Mutating a minibinder against a YbaB/EbfC family protein

The target is a YbaB/EbfC family DNA-binding protein from Glycomyces.

Target sequence: MFGEEAIAQQLAEARSALDEVRKAQPDQLVQPVTAEAADGRITVTLGVNGRIERVRFAEERVLKEGTEFLEEELAKAVNAALDARAEALSADVPLPDLEAIGTAVAQIQEQGVRQMRDMSAQISAVMQKLQGGS

Starting binder sequence: PDIFDLLEMDLDFAENMMTDPGAERSGRRLVRLREEGARNARSPREERILRRAAADTERTAEALAS

Structure prediction before any mutation:
Amino acid sequence: MFGEEAIAQQLAEARSALDEVRKAQPDQLVQPVTAEAADGRITVTLGVNGRIERVRFAEERVLKEGTEFLEEELAKAVNAALDARAEALSADVPLPDLEAIGTAVAQIQEQGVRQMRDMSAQISAVMQKLQGGS
Amino acid sequence: PDIFDLLEMDLDFAENMMTDPGAERSGRRLVRLREEGARNARSPREERILRRAAADTERTAEALAS
């Protein structure tokens, strides 16, 4: 009985917290992002739609490093720009609050399992007494 | 469904698991939805939240099967 009231209260609190986080979400405009590699000699800019708008080489000399170097550093710059965009898309969501809600949900599920196991044990004990009396 | 929708479904599962005879099946369905959502997550942090939720729900579904 007390466990059921505690679980119900925890559910209500978790639902309220999730609703508040959802309501706190900002508008979804994403600004262009720029990332660098090769000590700033290679830059990549992603536009608002996530497509590459610009690749820039600061100096012609960077091209003399060889194709393997350029391939590796350009891939690094592209991946860094993709990561920066992903973080910007998540920047105004209070992700620590979502982590806390996820933890609370797991705790509620665990408490529910324990309560069901306690009830099942009590039912089994009653059924054994009834069968043993027969 | 976005991360808010998926977390709301976790709360619905937690609320109904104590009375739903099909709770194990429902939990395993949520695990699949979480894994799909994690593959489509907008950030590594959202992916981590969703994969953790999937692991927790799978553990709960296994406990319900016993």

All structures and binding outcomes here are computational predictions, and none comes from an assay.

What would you expect D10A, in the binder's first helix, to do to the strength of binding? It is predicted to weaken it greatly. Asp10 rests against the target's Val105, and with alanine there the binder has no reliable placement. Alanine may be too short to fill the space. The starting design remains the baseline, the best so far, on which the next mutation is made.

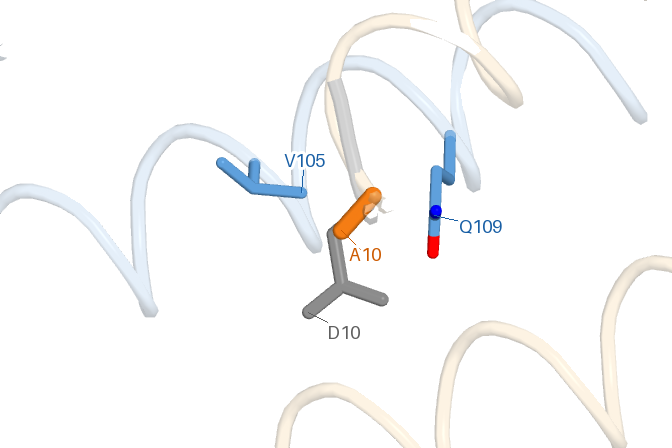
D10A beside target Val105 and Gln109, with the old side chain gray, the new one orange and target residues blue. Dashes in these pictures mark polar contacts in a single prediction; only those that persist from model to model count as bonds in the text.

May I ask whether L11I, also in the first helix, is bad news for binding? No, it is predicted to be good news. Isoleucine keeps leucine's contacts with the target's Ala14, Arg15 and Val105 and adds the target's own Leu11, so its branching may suit this largely nonpolar patch better. Elsewhere, binder Glu8 and Glu46 gain contacts while Asp10 and Met18 lose some. L11I joins the baseline.

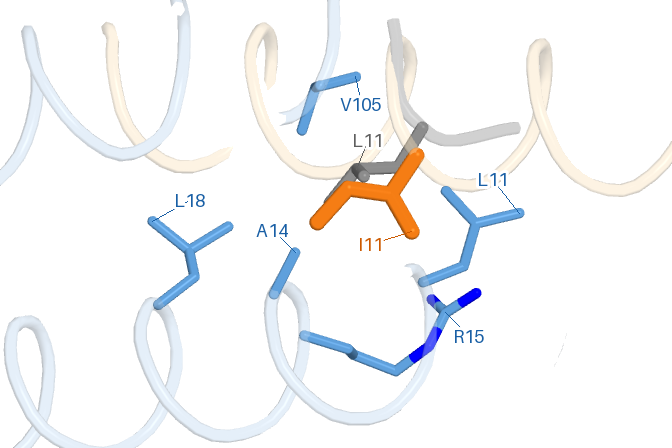
L11I among target Leu11, Ala14, Arg15, Leu18 and Val105.

Does I49E, in the third helix, leave the binder's affinity intact? No, predicted affinity drops. Ile49 lies against the target's Leu95 and Glu99, whereas glutamate finds no lasting partner, and binder Arg45 slips off target Leu95 and Pro96. A negative charge probably sits poorly between a leucine and another glutamate. Ile49 stays.

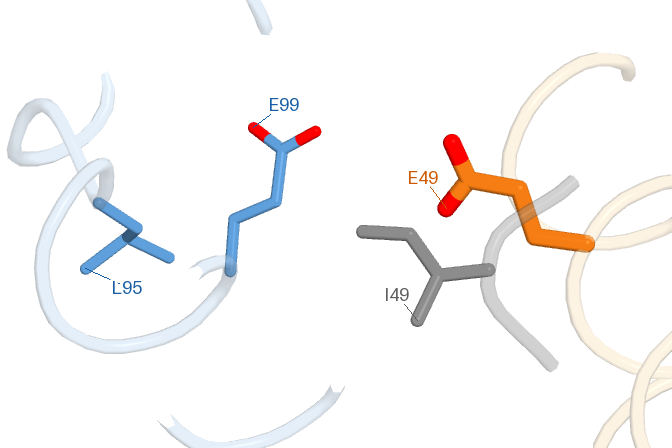
I49E with target Leu95 and Glu99.

Could M17W, at the end of the first helix, weaken the interaction with the target? Yes, it is expected to weaken it severely. Met17 fits against the target's Gln109, Gly112 and Val113, but the tryptophan variant has no dependable bound arrangement. A flexible methionine can settle over a glycine, where a large, rigid ring may not fit. The mutation is dropped.

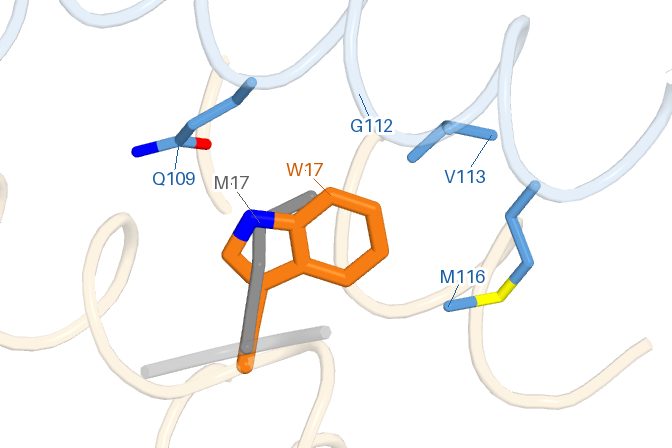
M17W with target Gln109, Gly112, Val113 and Met116.

Can T57V, in the third helix, be regarded as beneficial for engaging the target? No, it is predicted to be inconsequential. Threonine and valine are similar in shape, and each only grazes the target's Gln109. Contacts elsewhere come and go with no clear net effect, and the baseline is unchanged.

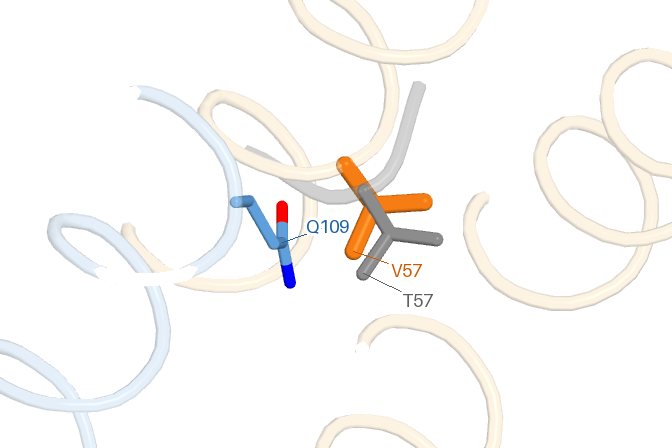
T57V near target Gln109.

What, if anything, would you expect D10A together with E35R, in the second helix, to do to binding? The pair is predicted to weaken it greatly. In this baseline Asp10 only brushes the target's Val105 and Gln109, and Glu35 has no stable target contact. The variant cannot be placed with any certainty. D10A alone was as damaging in the first round, making it the likelier cause, though E35R is not tested separately. Neither is kept.

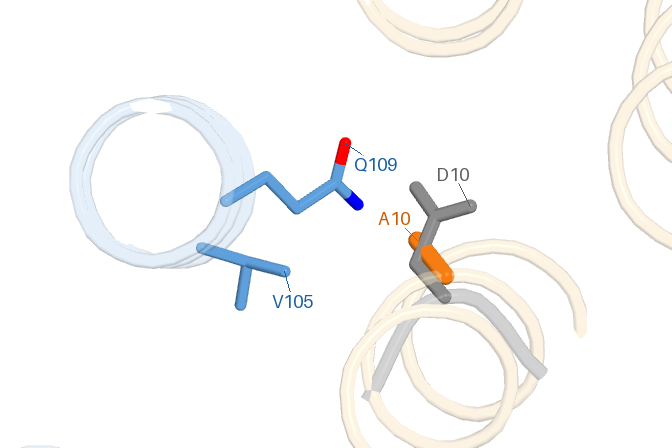
D10A near target Val105 and Gln109, with the variant laid onto the earlier design's pose.

Is R34F, in the second helix, bad news for binding? No, the prediction is good news. Neither arginine nor phenylalanine holds a contact with the target here, so direct contacts do not explain the gain. Binder Asp10 now meets target Val105 and hydrogen-bonds to Gln109, which binder Thr60 also leans on, suggesting an indirect adjustment of the helices. R34F is carried forward.

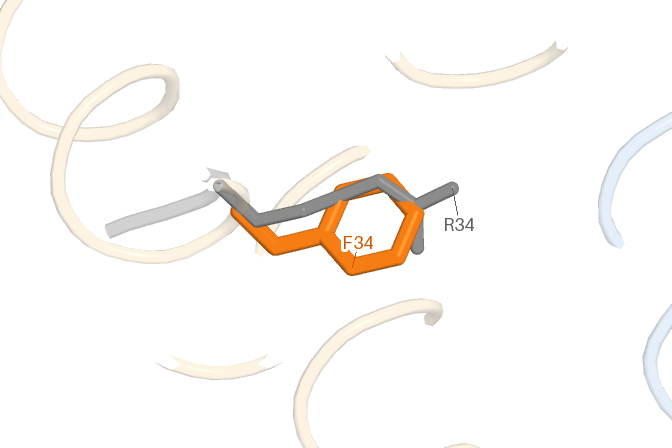
R34F, with no target residue close enough to be drawn.

Do G37A in the second helix and T57V in the third together leave affinity intact? Predicted affinity actually increases. Position 37 stays off the target and position 57 still just skims its Gln109, while binder Phe4 gains target Pro94 and binder Ile11 gains target Leu18. Alanine favors a helix more than glycine does and may steady the fold. T57V alone was neutral, but on an earlier baseline, so the credit stays with the pair. Both enter the baseline.

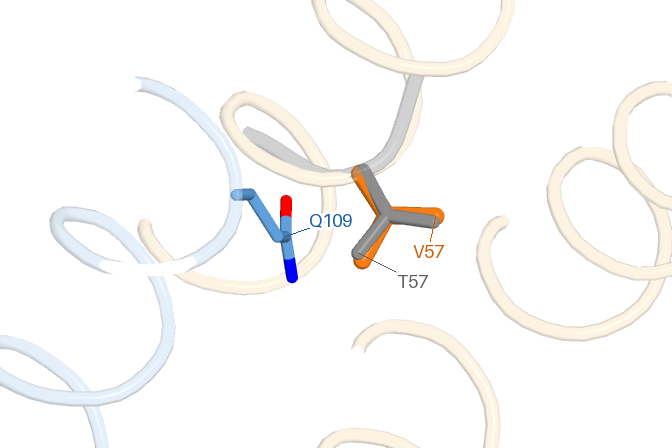
T57V beside target Gln109.

Could E46L, in the third helix, weaken the interaction? That is unlikely, as modelled binding stays similar. Glutamate and leucine both touch the target's Leu95, and no other contact changes. The carbon portion of glutamate apparently supplies all the packing this spot rewards, and Glu46 remains.

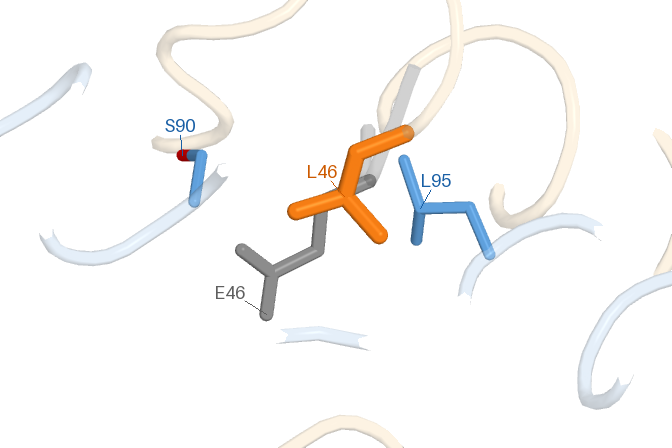
E46L with target Ser90 and Leu95.

Can E8G in the first helix, combined with R45Y in the third, be considered beneficial? No, the combination is predicted to be highly detrimental. Binder Glu8 forms a salt bridge with target Arg15, while binder Arg45 bridges to target Glu99 and lies along Leu95 and Pro96. The variant has no convincing bound position. Lost charge pairs, a helix loosened by glycine or an awkward tyrosine could each contribute, and this round cannot separate them. Both mutations are discarded.

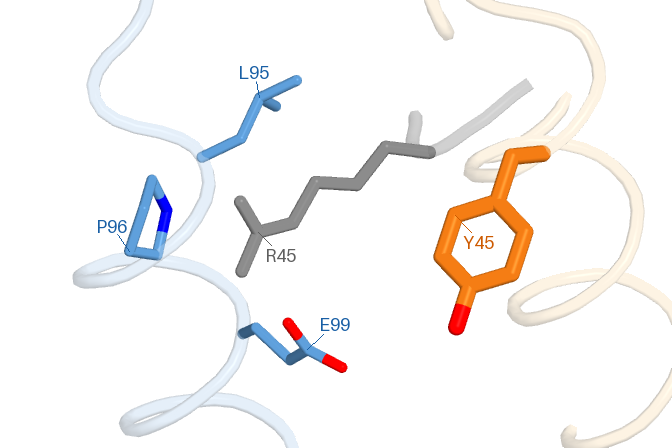
R45Y near target Leu95, Pro96 and Glu99, with the variant laid onto the earlier design's pose.

Kindly consider D10L: what should it do to the strength of binding? Probably nothing, according to the prediction. Leucine gives up aspartate's hydrogen bond to the target's Gln109 but still reaches Val105. Set beside the alanine results on earlier baselines, this suggests that size matters more than charge at binder position 10. The baseline keeps Asp10.

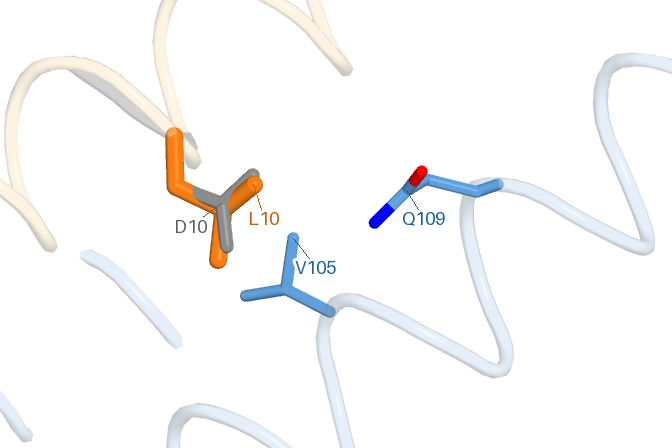
D10L with target Val105 and Gln109.

May I ask whether L7K, in the first helix, is bad news for binding? Yes, it is predicted to be very bad news. Leu7 nestles against the target's Leu18 and Leu98, and with lysine no trustworthy complex emerges. Burying a charge between these oily side chains is probably too costly. Leu7 is retained.

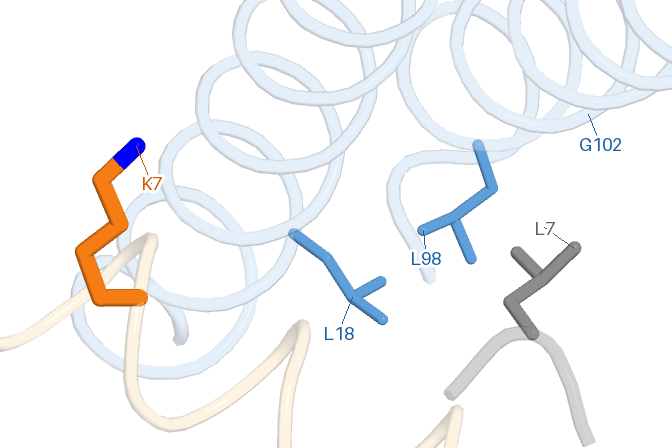
L7K near target Leu18, Leu98 and Gly102, with the variant laid onto the earlier design's pose.

Does E46D preserve the binder's affinity? No, computed affinity falls. Aspartate has the same charge but is one carbon shorter, and it loses the contact with the target's Leu95. Neighboring Arg45 also leaves target Leu95 and Pro96, though it gains a salt bridge to Asp97. Since leucine was tolerated here, nonpolar reach seems to count more than charge. The baseline stands.

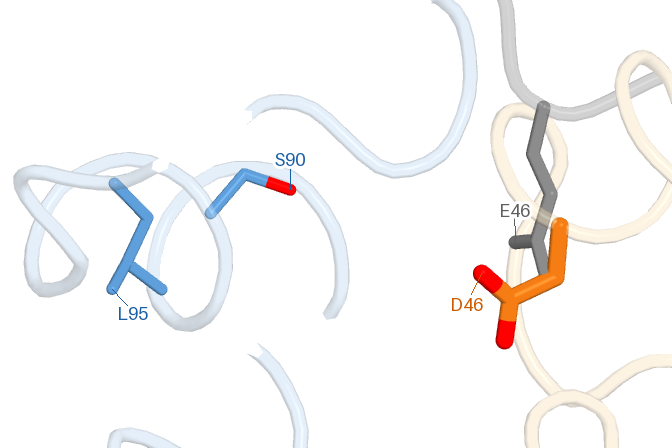
E46D with target Ser90 and Leu95.

Could R45G weaken the interaction with the target? Probably not, as predicted binding is about the same. Glycine forfeits arginine's salt bridge to target Glu99 and its contact with Pro96, and scarcely reaches Leu95. Binder Ile49 picks up target Leu98, which may compensate. Arg45 looks dispensable despite its contacts, but with no gain the mutation is not adopted.

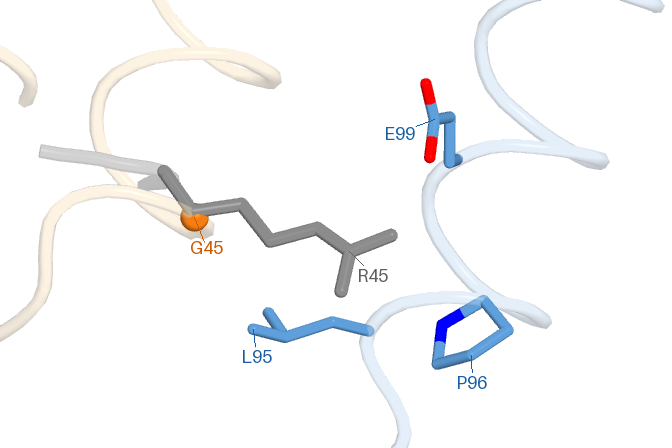
R45G with target Leu95, Pro96 and Glu99.

Can R52H, in the third helix, be counted as a benefit for engaging the target? No, its computed effect is negligible. Arginine's salt bridge with the target's Glu99 disappears and histidine makes no lasting contact, while binder Arg59 pairs with target Glu110. One charge pair may replace the other, or neither may contribute much. Arg52 stays.

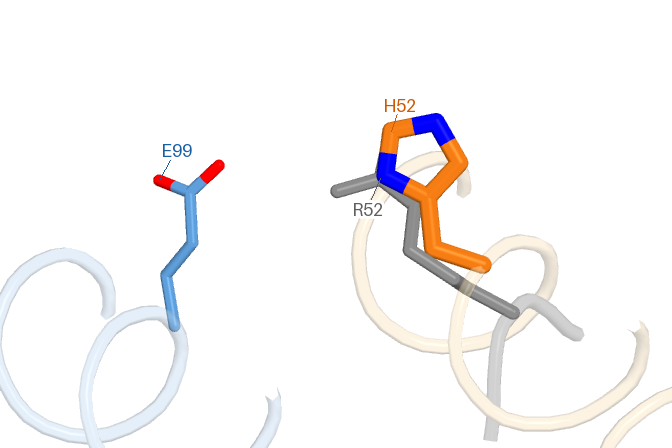
R52H near target Glu99.

What would you expect M17I to do to binding strength? It is predicted to do essentially nothing. Isoleucine covers the same target residues as methionine: Gln109, Gly112 and Val113. Given the tryptophan result, this site seems to accept medium-sized nonpolar side chains but not a bulky ring. The baseline keeps Met17.

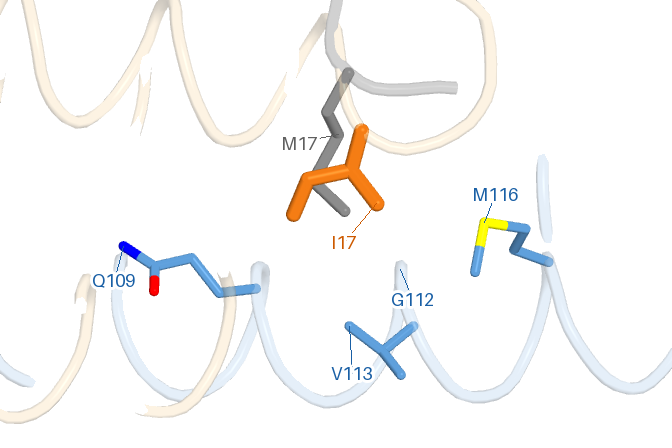
M17I with target Gln109, Gly112, Val113 and Met116.

The best design carries L11I, R34F, G37A and T57V. It is predicted to bind far better than the start, with a well-defined modelled interface.

Final binder sequence: PDIFDLLEMDIDFAENMMTDPGAERSGRRLVRLFEEAARNARSPREERILRRAAADVERTAEALAS

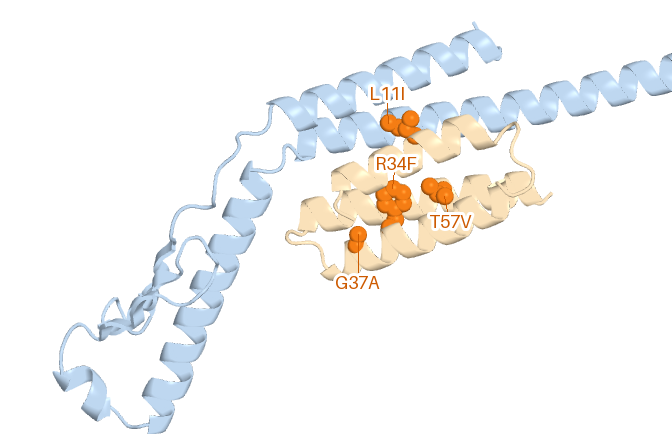
The whole final complex, with the target pale blue, the binder pale orange and side chains that differ from the start as orange spheres.

The predictions favor a binder whose first helix presents a nonpolar face: Leu7 against target Leu18 and Leu98, isoleucine at position 11 against target Ala14, Leu18 and Val105, and methionine or isoleucine at 17 over target Gly112. Binder position 10 does best with enough bulk to reach target Val105, whether as aspartate or leucine. Binder Phe4 also packs broadly, and the acidic Asp5, Glu8, Asp12 and Glu15 pair with target Arg22 or Arg15, although none of these is tested alone.

On the third helix, the predictions favor Ile49 and either glutamate or leucine at 46, both positions meeting target Leu95. The salt bridges from binder Arg45 and Arg52 can be spared individually. Away from the main contacts, Phe34 and the Ala37 and Val57 pair are favored, perhaps because they support the fold. The changes predicted to harm binding, and so best avoided, are lysine at 7, glutamate at 49, alanine at 10, aspartate at 46, tryptophan at 17, and E8G combined with R45Y.